Our target is a C-type lectin domain-containing protein from Oryzias: MKPESKPCSIFVYHSFKGKRCPEGWMRFGSSCYSKSTGNRTWIDSRSFCQFVRSDLLVVNSKEEQEFVSTLNQNAESWIGLYVQWSSQKHEWKWVDGSPLTEPFWDEGISKDPYYNDAVFLSAQGKLTQQNKGFNRNWICEKQTKL

We start from this antibody Fv: VH: QVQLQESGPGLVKPSETLSLTCTVSGFSSKNFRLHWVRQAPGKGLEWLGVIDELLDKKYNTPFTSRLTISVDTSKNQFSLKLSSVTAADTAVYYCARMYKSYLEHWGQGTLVTVSS VL: EIVLTQSPDFQSVTPKEKVTITCRASQSVDAALHWYQQKPDQSPKLLIKHASTLVSGIPSRFSGSGSGTDFTLTINSLEAEDAATYYCQQGYGTTVTFGQGTKLEIK

A model of the two together, with the target as the first chain:
Amino acid sequence: MKPESKPCSIFVYHSFKGKRCPEGWMRFGSSCYSKSTGNRTWIDSRSFCQFVRSDLLVVNSKEEQEFVSTLNQNAESWIGLYVQWSSQKHEWKWVDGSPLTEPFWDEGISKDPYYNDAVFLSAQGKLTQQNKGFNRNWICEKQTKL
Amino acid sequence: QVQLQESGPGLVKPSETLSLTCTVSGFSSKNFRLHWVRQAPGKGLEWLGVIDELLDKKYNTPFTSRLTISVDTSKNQFSLKLSSVTAADTAVYYCARMYKSYLEHWGQGTLVTVSS
Amino acid sequence: EIVLTQSPDFQSVTPKEKVTITCRASQSVDAALHWYQQKPDQSPKLLIKHASTLVSGIPSRFSGSGSGTDFTLTINSLEAEDAATYYCQQGYGTTVTFGQGTKLEIK
Repeated sequence: MKPESKPCSIFVYHSFKGKRCPEGWMRFGSSCYSKSTGNRTWIDSRSFCQFVRSDLLVVNSKEEQEFVSTLNQNAESWIGLYVQWSSQKHEWKWVDGSPLTEPFWDEGISKDPYYNDAVFLSAQGKLTQQNKGFNRNWICEKQTKL
Repeated sequence: QVQLQESGPGLVKPSETLSLTCTVSGFSSKNFRLHWVRQAPGKGLEWLGVIDELLDKKYNTPFTSRLTISVDTSKNQFSLKLSSVTAADTAVYYCARMYKSYLEHWGQGTLVTVSS
Repeated sequence: EIVLTQSPDFQSVTPKEKVTITCRASQSVDAALHWYQQKPDQSPKLLIKHASTLVSGIPSRFSGSGSGTDFTLTINSLEAEDAATYYCQQGYGTTVTFGQGTKLEIK
């Protein structure tokens, strides 16, 4: 089931006892994930995720990164890591406000980031930096419901 | 040090395709972005488009139907093709390497004349 | 498209004078505005990056200022070798535009 399908989603929620995801979303652990079929800029991708009451993917573990890499297969997908100006410098931040930490640094991400950059998950599962203005797939994430 | 050299035919007939190559040497960075810029005789600089190592491209709006920019990353060679040329496409064509948002290194330019 | 408008289009200048060239963007480009010098039959040469940062090897008589939409290139004591055409360039986002150019000539 795709996240863009017609809004009968309330019935889908009732179909899964325990931890639940909307119709067309995939579950891993305590989260639900949806990979887009279209391409948008980073800003528009984030706006889409927020419109469906989620946000762009935040990678919290290596297990999660491995799962989303399989979900992402052969695509390049925006995730919730972007450059924010704070404390008189440009810093990498996840959309939940947390900083980028060592386990998730990747060769494709500069430690001296530039204003308009964000990160996409490459076809090989690597975190890769690019300007927000390029169109890519995207991955939304939200928590499961009980 | 980065060096750029444009090459291609200096004369192209109207309605044909202009083809240029930019060869880059001294390139050791994965984060290389290459732009094409032209300058008609006595006129200002006109941006044509960009391609990078990730194969992301943008073209200046008037050229989107006629312009193709490509790269062979194994050879550090960048190509420009502009189809259906007219005399208005007569210009010096530059390739330039962008760092962050400024064009740091430029080739010497090559004049292309569109004439019968 | 972000349009850059330079002023003046040309200026005839006496050596040792201060020269001011302006560049106005049709929308904000933050500090992603850069200045180039081009002499006849030469490629453009980067002078100022990020609005105000002087490139290594460029004489200190050149300076830049501004952010957002209004930018200025200043040559504090013009020398004969500064006769050239000057361009501003924006690199905000994924595209590039240039100003129309300002030609400086020596009187």

The site has two patches. On one, target Q130, F134 and R136 meet CDR-H2, with CDR-L3 alongside. On the other, a target loop carrying D112, Y114 and Y115 meets CDR-H3 and CDR-L1.

Every structure and binding effect here is computed, not measured. Numbering runs sequentially along each chain rather than by an antibody scheme. I label binder residues heavy-chain or light-chain, and unlabelled residues are the target's. The starting design is our first lead.

We begin with heavy-chain S28T+E53Y+D56E. Only the aspartate has steady contacts: it hydrogen-bonds to Q130, rests against F134 and forms a salt bridge with R136. The predicted verdict is detrimental. The tyrosine reaches the Q129 backbone, and the glutamate keeps the salt bridge, but it loses Q130 and approaches E76, where like charges may repel.

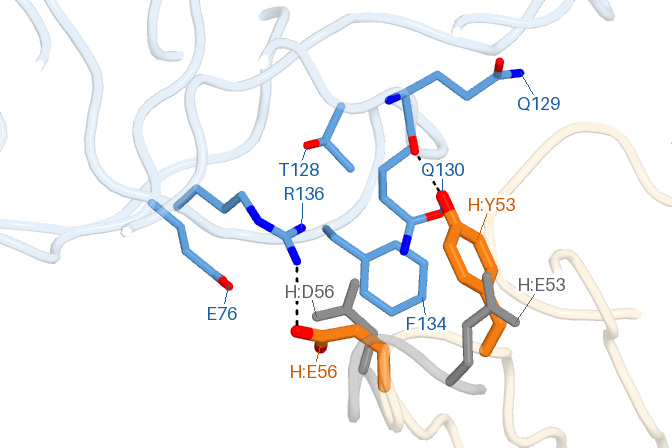
Heavy-chain D56E+E53Y near target E76, Q129, Q130 and R136, with old side chains gray, new ones orange and target residues blue. Each close-up shows one of several predicted models, with close polar atoms joined by dashes; some don't hold up in repeat predictions, and the text doesn't count them.

Next, heavy-chain D52H + light-chain T94N replaces another partner of Q130 and a threonine lying against N131, G133 and F134. This mutant is predicted to fall far below the current lead. It has no reliable pose, so I can only suggest that the larger side chains fit poorly.

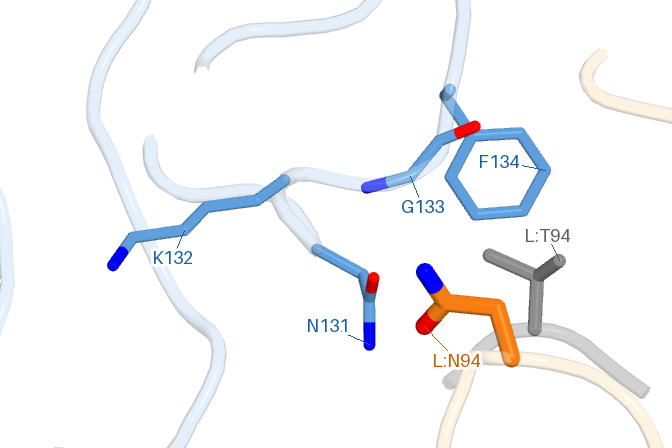
Light-chain T94N, laid onto the earlier pose, beside target N131, G133 and F134.

Heavy-chain L54I+D56G changes the leucine nestled against F120, T128 and Q130, along with the salt-bridging aspartate. Predicted affinity is severely compromised. No trustworthy pose emerges. Altered branching could spoil the packing, or glycine could loosen the loop.

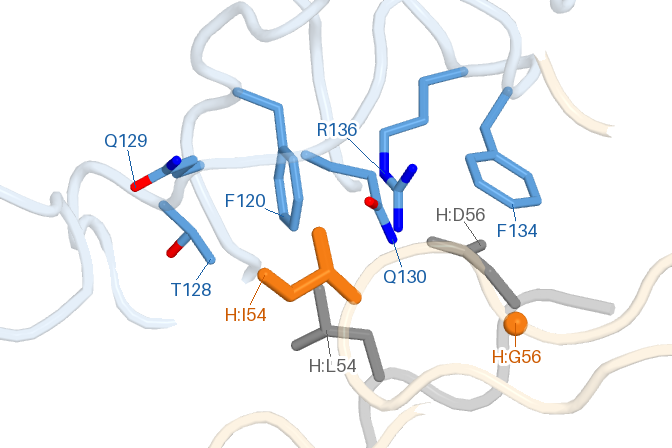
Heavy-chain L54I+D56G, laid onto the earlier pose, near target F120, T128, Q130 and R136.

In heavy-chain K100Y + light-chain T94V, the outgoing lysine pairs with D112 and touches Y114, while the threonine sits by F134. The pair seems to hurt modelled binding badly. Tyrosine keeps Y114 but gives up the salt bridge, valine misses G133, and light-chain G93 loses its backbone bond to N131. Either substitution could be responsible.

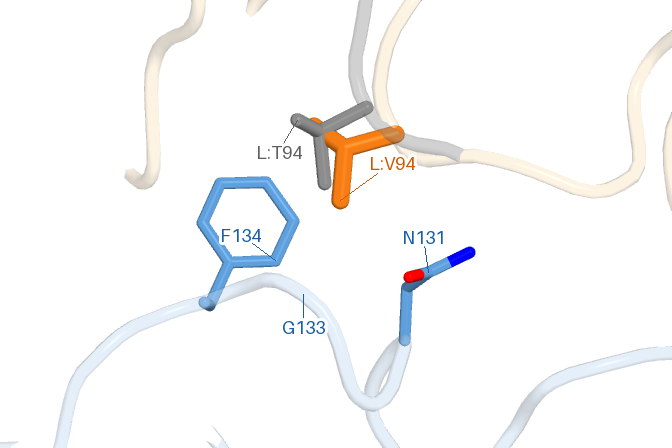
Light-chain T94V beside target N131, G133 and F134.

Heavy-chain K100S + light-chain T94V replaces the same two residues, with the same starting contacts. This mutant is predicted to bind better, and becomes the current lead. Serine hydrogen-bonds to H90, and its backbone pairs with that of Y115, while heavy-chain R33 gains the Y114 backbone and a salt bridge to D117. Since both mutants carry the valine, serine makes the difference over tyrosine, perhaps by letting the target loop settle closer.

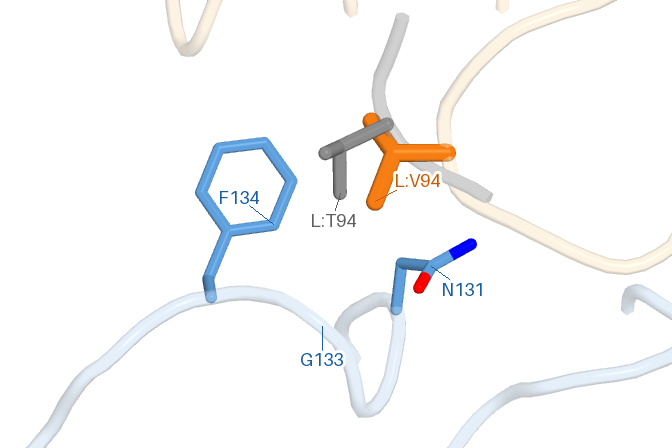
Light-chain T94V with target N131, G133 and F134.

From that lead comes heavy-chain F32L+D56K+S100G. The phenylalanine grazes Y114, the aspartate pairs with R136, and the serine holds H90 and Y115. Taken together, these appear to strongly disfavor computed binding. The pose is uncertain, though a lysine facing R136 is a plausible source of repulsion.

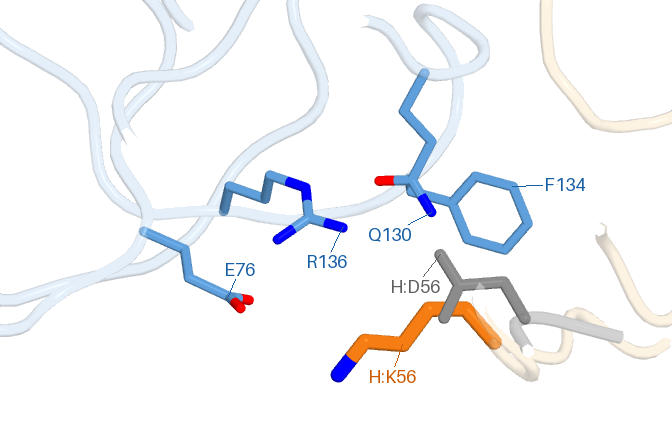
Heavy-chain D56K with target E76, Q130, F134 and R136.

Light-chain Y92N+G93N replaces a tyrosine whose backbone bonds to N116 and a glycine that brushes N116 and N131. The predicted verdict is strongly detrimental. The asparagines contact Y115 and N116 respectively, but other light-chain contacts with Y115 vanish, as does the bond from heavy-chain S100 to H90. Reshaping CDR-L3 may disturb its neighbours.

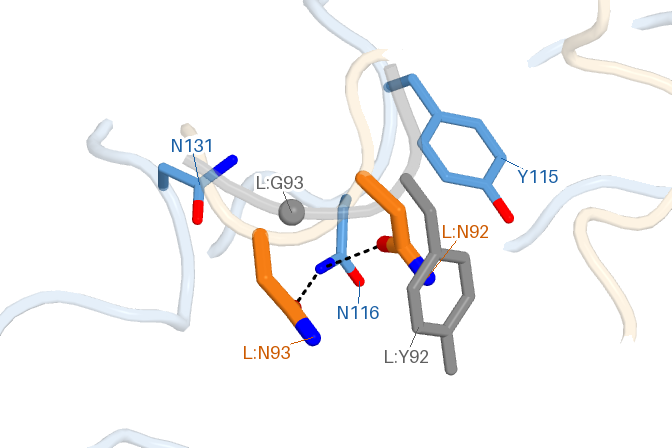
Light-chain Y92N+G93N near target Y115, N116 and N131.

Now consider heavy-chain M98L+S100H + light-chain A31G. The methionine leans on Y114, the serine bonds to H90 and Y115, and the alanine's backbone bonds to Y115. The mutant is expected to underperform the current lead. Histidine bonds to H90, D112 and the P113 backbone, yet leucine and glycine scarcely reach the target tyrosines. The new polar contacts apparently cannot repay that loss.

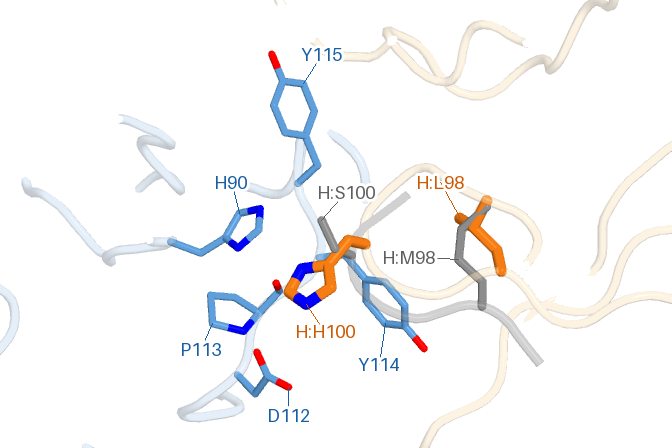
Heavy-chain S100H+M98L among target H90, D112, Y114 and Y115.

Heavy-chain D52N+D56T removes two negative charges, both bonded to Q130 and one paired with R136. Predicted affinity is essentially unaltered, and the lead stays. Both hydrogen bonds and the salt bridge go, while threonine still touches F134. So those polar contacts look dispensable, at least with these replacements.

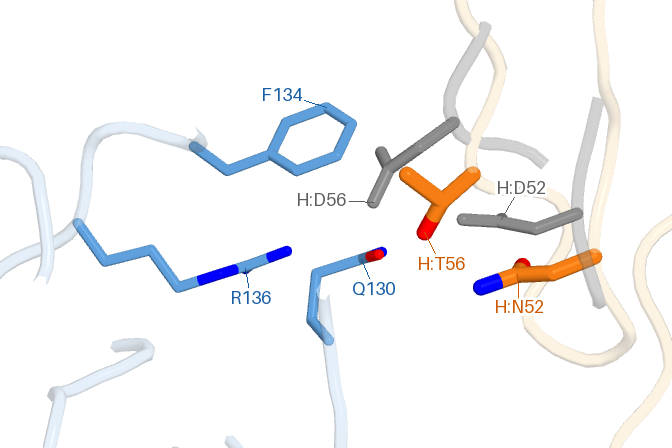
Heavy-chain D52N+D56T facing target Q130, F134 and R136.

Heavy-chain K57Y + light-chain T95S changes a lysine that just grazes F134 and a threonine with no lasting contact. The pair seems to help modelled binding, and is carried forward. The new residues touch the target no more than the old ones, so the contacts don't explain the gain.

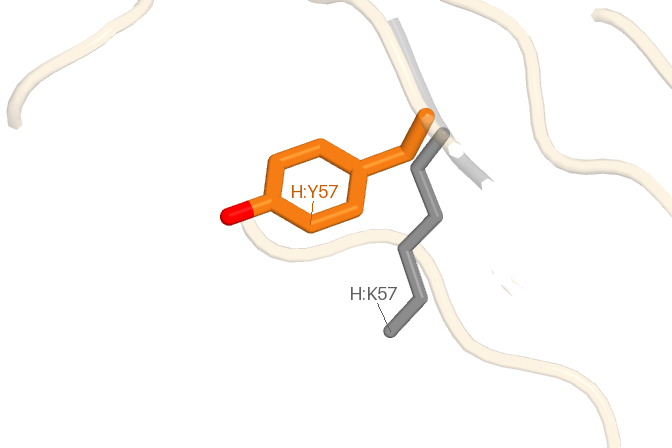
Heavy-chain K57Y, with no target residue near enough to draw.

In heavy-chain N31A+E53Y, the asparagine lightly touches S110, Y114 and Q129, and the glutamate has no steady partner. This mutant is predicted to bind far worse. The alanine's backbone bonds to Y114 and tyrosine again finds the Q129 backbone, while light-chain A31 leaves W85. That hardly explains so large a drop.

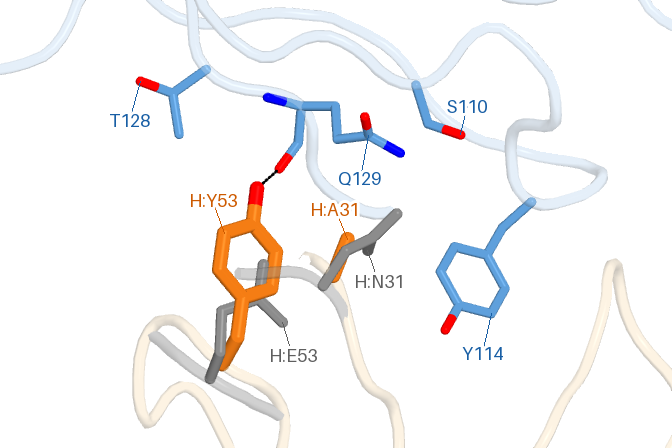
Heavy-chain N31A+E53Y near target S110, Y114 and Q129.

Heavy-chain D56E+S100Q + light-chain A31P alters partners of R136, of H90 and Y115, and of W85 and Y115, respectively. As a set, they appear to strongly disfavor predicted binding. Glutamate again approaches E76, glutamine only skims the target loop, and proline packs against Y115 without the backbone bond. Repulsion and a poorer loop fit may both contribute.

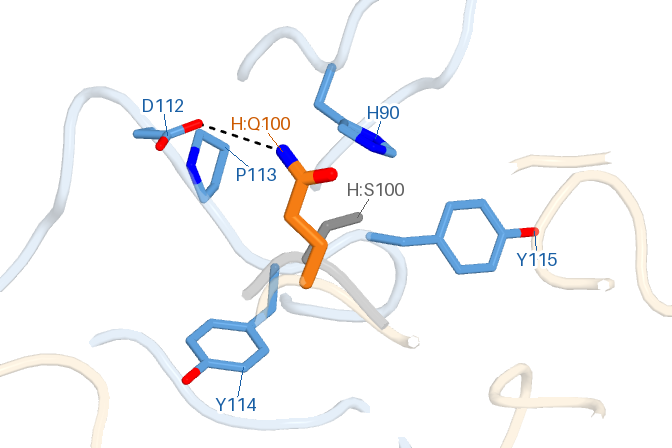
Heavy-chain S100Q beside target H90, D112, Y114 and Y115.

Heavy-chain Y57K+S100K + light-chain V94T restores three starting residues. The tyrosine grazes F134, the serine holds H90 and Y115, and the valine covers N131, G133 and F134. The computed verdict is detrimental. Heavy-chain K100 regains D112, but heavy-chain R33 loses Y114 and D117. The other two positions keep their contacts, which suggests, without proving, that the serine matters.

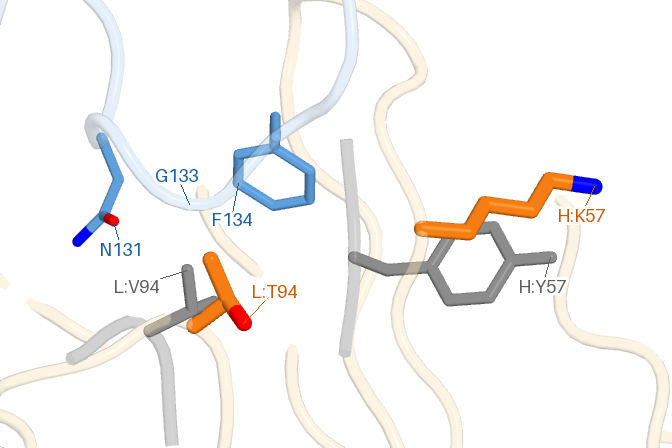
Light-chain V94T + heavy-chain Y57K with target N131, G133 and F134.

Heavy-chain S100G + light-chain Y92G replaces that serine and a tyrosine that now rests on Y115. The mutant is predicted to trail the current lead by a wide margin. The light-chain backbone bond to N116 survives, but both positions lose Y115, and the serine's bond to H90 goes too. Glycine probably offers too little surface and too much flexibility.

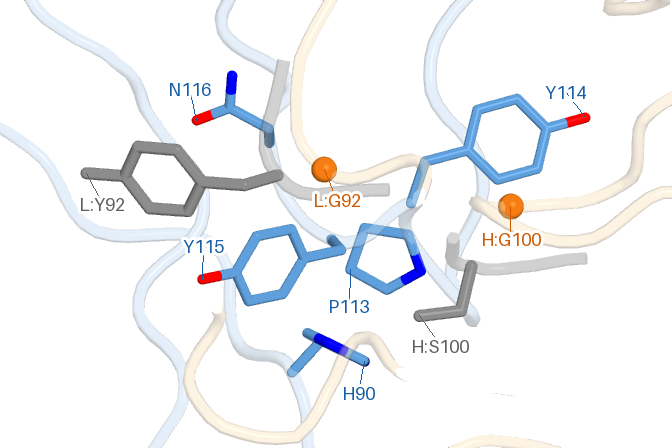
Heavy-chain S100G + light-chain Y92G near target H90, Y114, Y115 and N116.

Heavy-chain D56V + light-chain V94N changes two residues that both touch F134. Expected affinity is severely compromised. As with the earlier asparagine at this light-chain position, there is no dependable pose. An amide may suit that surface poorly, although it never appears alone.

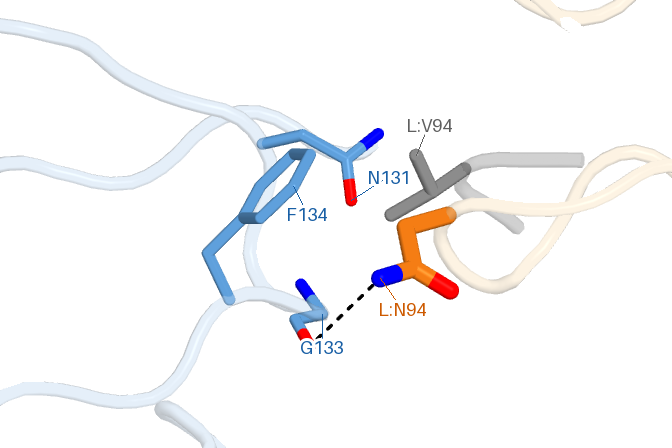
Light-chain V94N beside target N131, G133 and F134.

In heavy-chain M98L + light-chain D30E+A31F, the methionine touches Y114, the aspartate bonds to Y115, and the alanine contacts W85 and Y115. The combination seems to help predicted binding, and becomes the current lead. Each position keeps those partners. Heavy-chain K30, N31 and Y99 gain contacts with E107, Q129 and Y114, while heavy-chain R33 and S100 shed hydrogen bonds. Phenylalanine may cover W85 more fully, but no mutant isolates it.

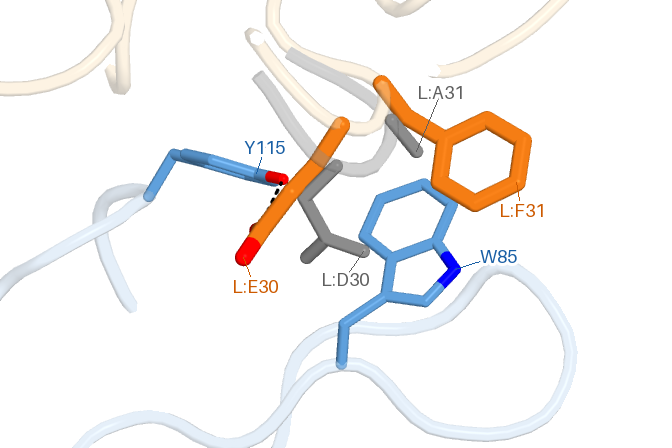
Light-chain D30E+A31F against target W85 and Y115.

Light-chain E30M+V94H replaces the glutamate bonded to Y115 and the valine against N131, G133 and F134. This mutant is predicted to bind far worse. Without a credible pose, a lost hydrogen bond and crowding by histidine remain guesses.

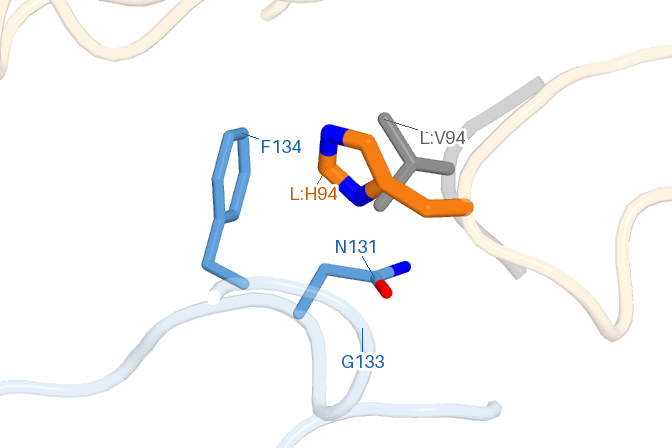
Light-chain V94H beside target N131, G133 and F134.

The best design overall therefore carries heavy-chain K57Y+M98L+K100S and light-chain D30E+A31F+T94V+T95S. It is predicted to bind far better than the start, with a confidently modelled interface.

Here is its sequence: VH: QVQLQESGPGLVKPSETLSLTCTVSGFSSKNFRLHWVRQAPGKGLEWLGVIDELLDYKYNTPFTSRLTISVDTSKNQFSLKLSSVTAADTAVYYCARLYSSYLEHWGQGTLVTVSS VL: EIVLTQSPDFQSVTPKEKVTITCRASQSVEFALHWYQQKPDQSPKLLIKHASTLVSGIPSRFSGSGSGTDFTLTINSLEAEDAATYYCQQGYGVSVTFGQGTKLEIK

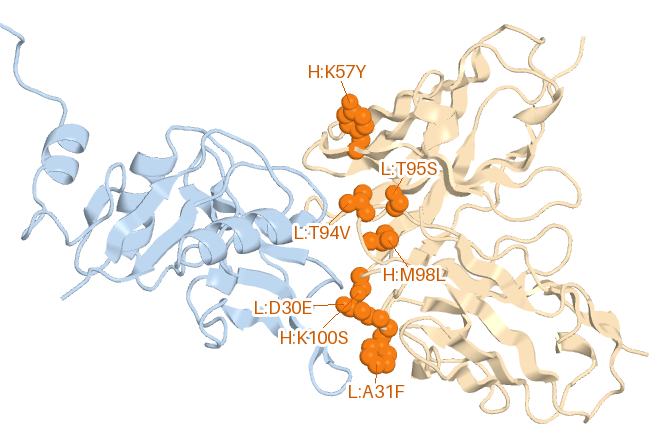
The whole final complex, with the target pale blue, the binder pale orange and side chains that differ from the start as orange spheres.

So what does this target want? The predictions favor surrounding its two loop tyrosines: Y114 with heavy-chain N31, R33, L98 and Y99, and Y115 with light-chain E30, F31, A32 and H50. They favor a small polar serine at heavy-chain 100, accompanied by a salt bridge from heavy-chain R33 to D117, and they accommodate an aromatic ring at light-chain 31 against W85.

On the other patch, they favor keeping heavy-chain L54 against F120 and a compact, beta-branched valine or threonine at light-chain 94 against F134. Heavy-chain 52 and 56 take short polar side chains, which need not be charged.

The cautions all come from combined substitutions. The predictions steer us away from asparagine or histidine at light-chain 94, glycine or bulky residues at heavy-chain 100, tyrosine at heavy-chain 53, and removing light-chain Y92. At heavy-chain 56, they discourage long charged side chains, glycine and valine.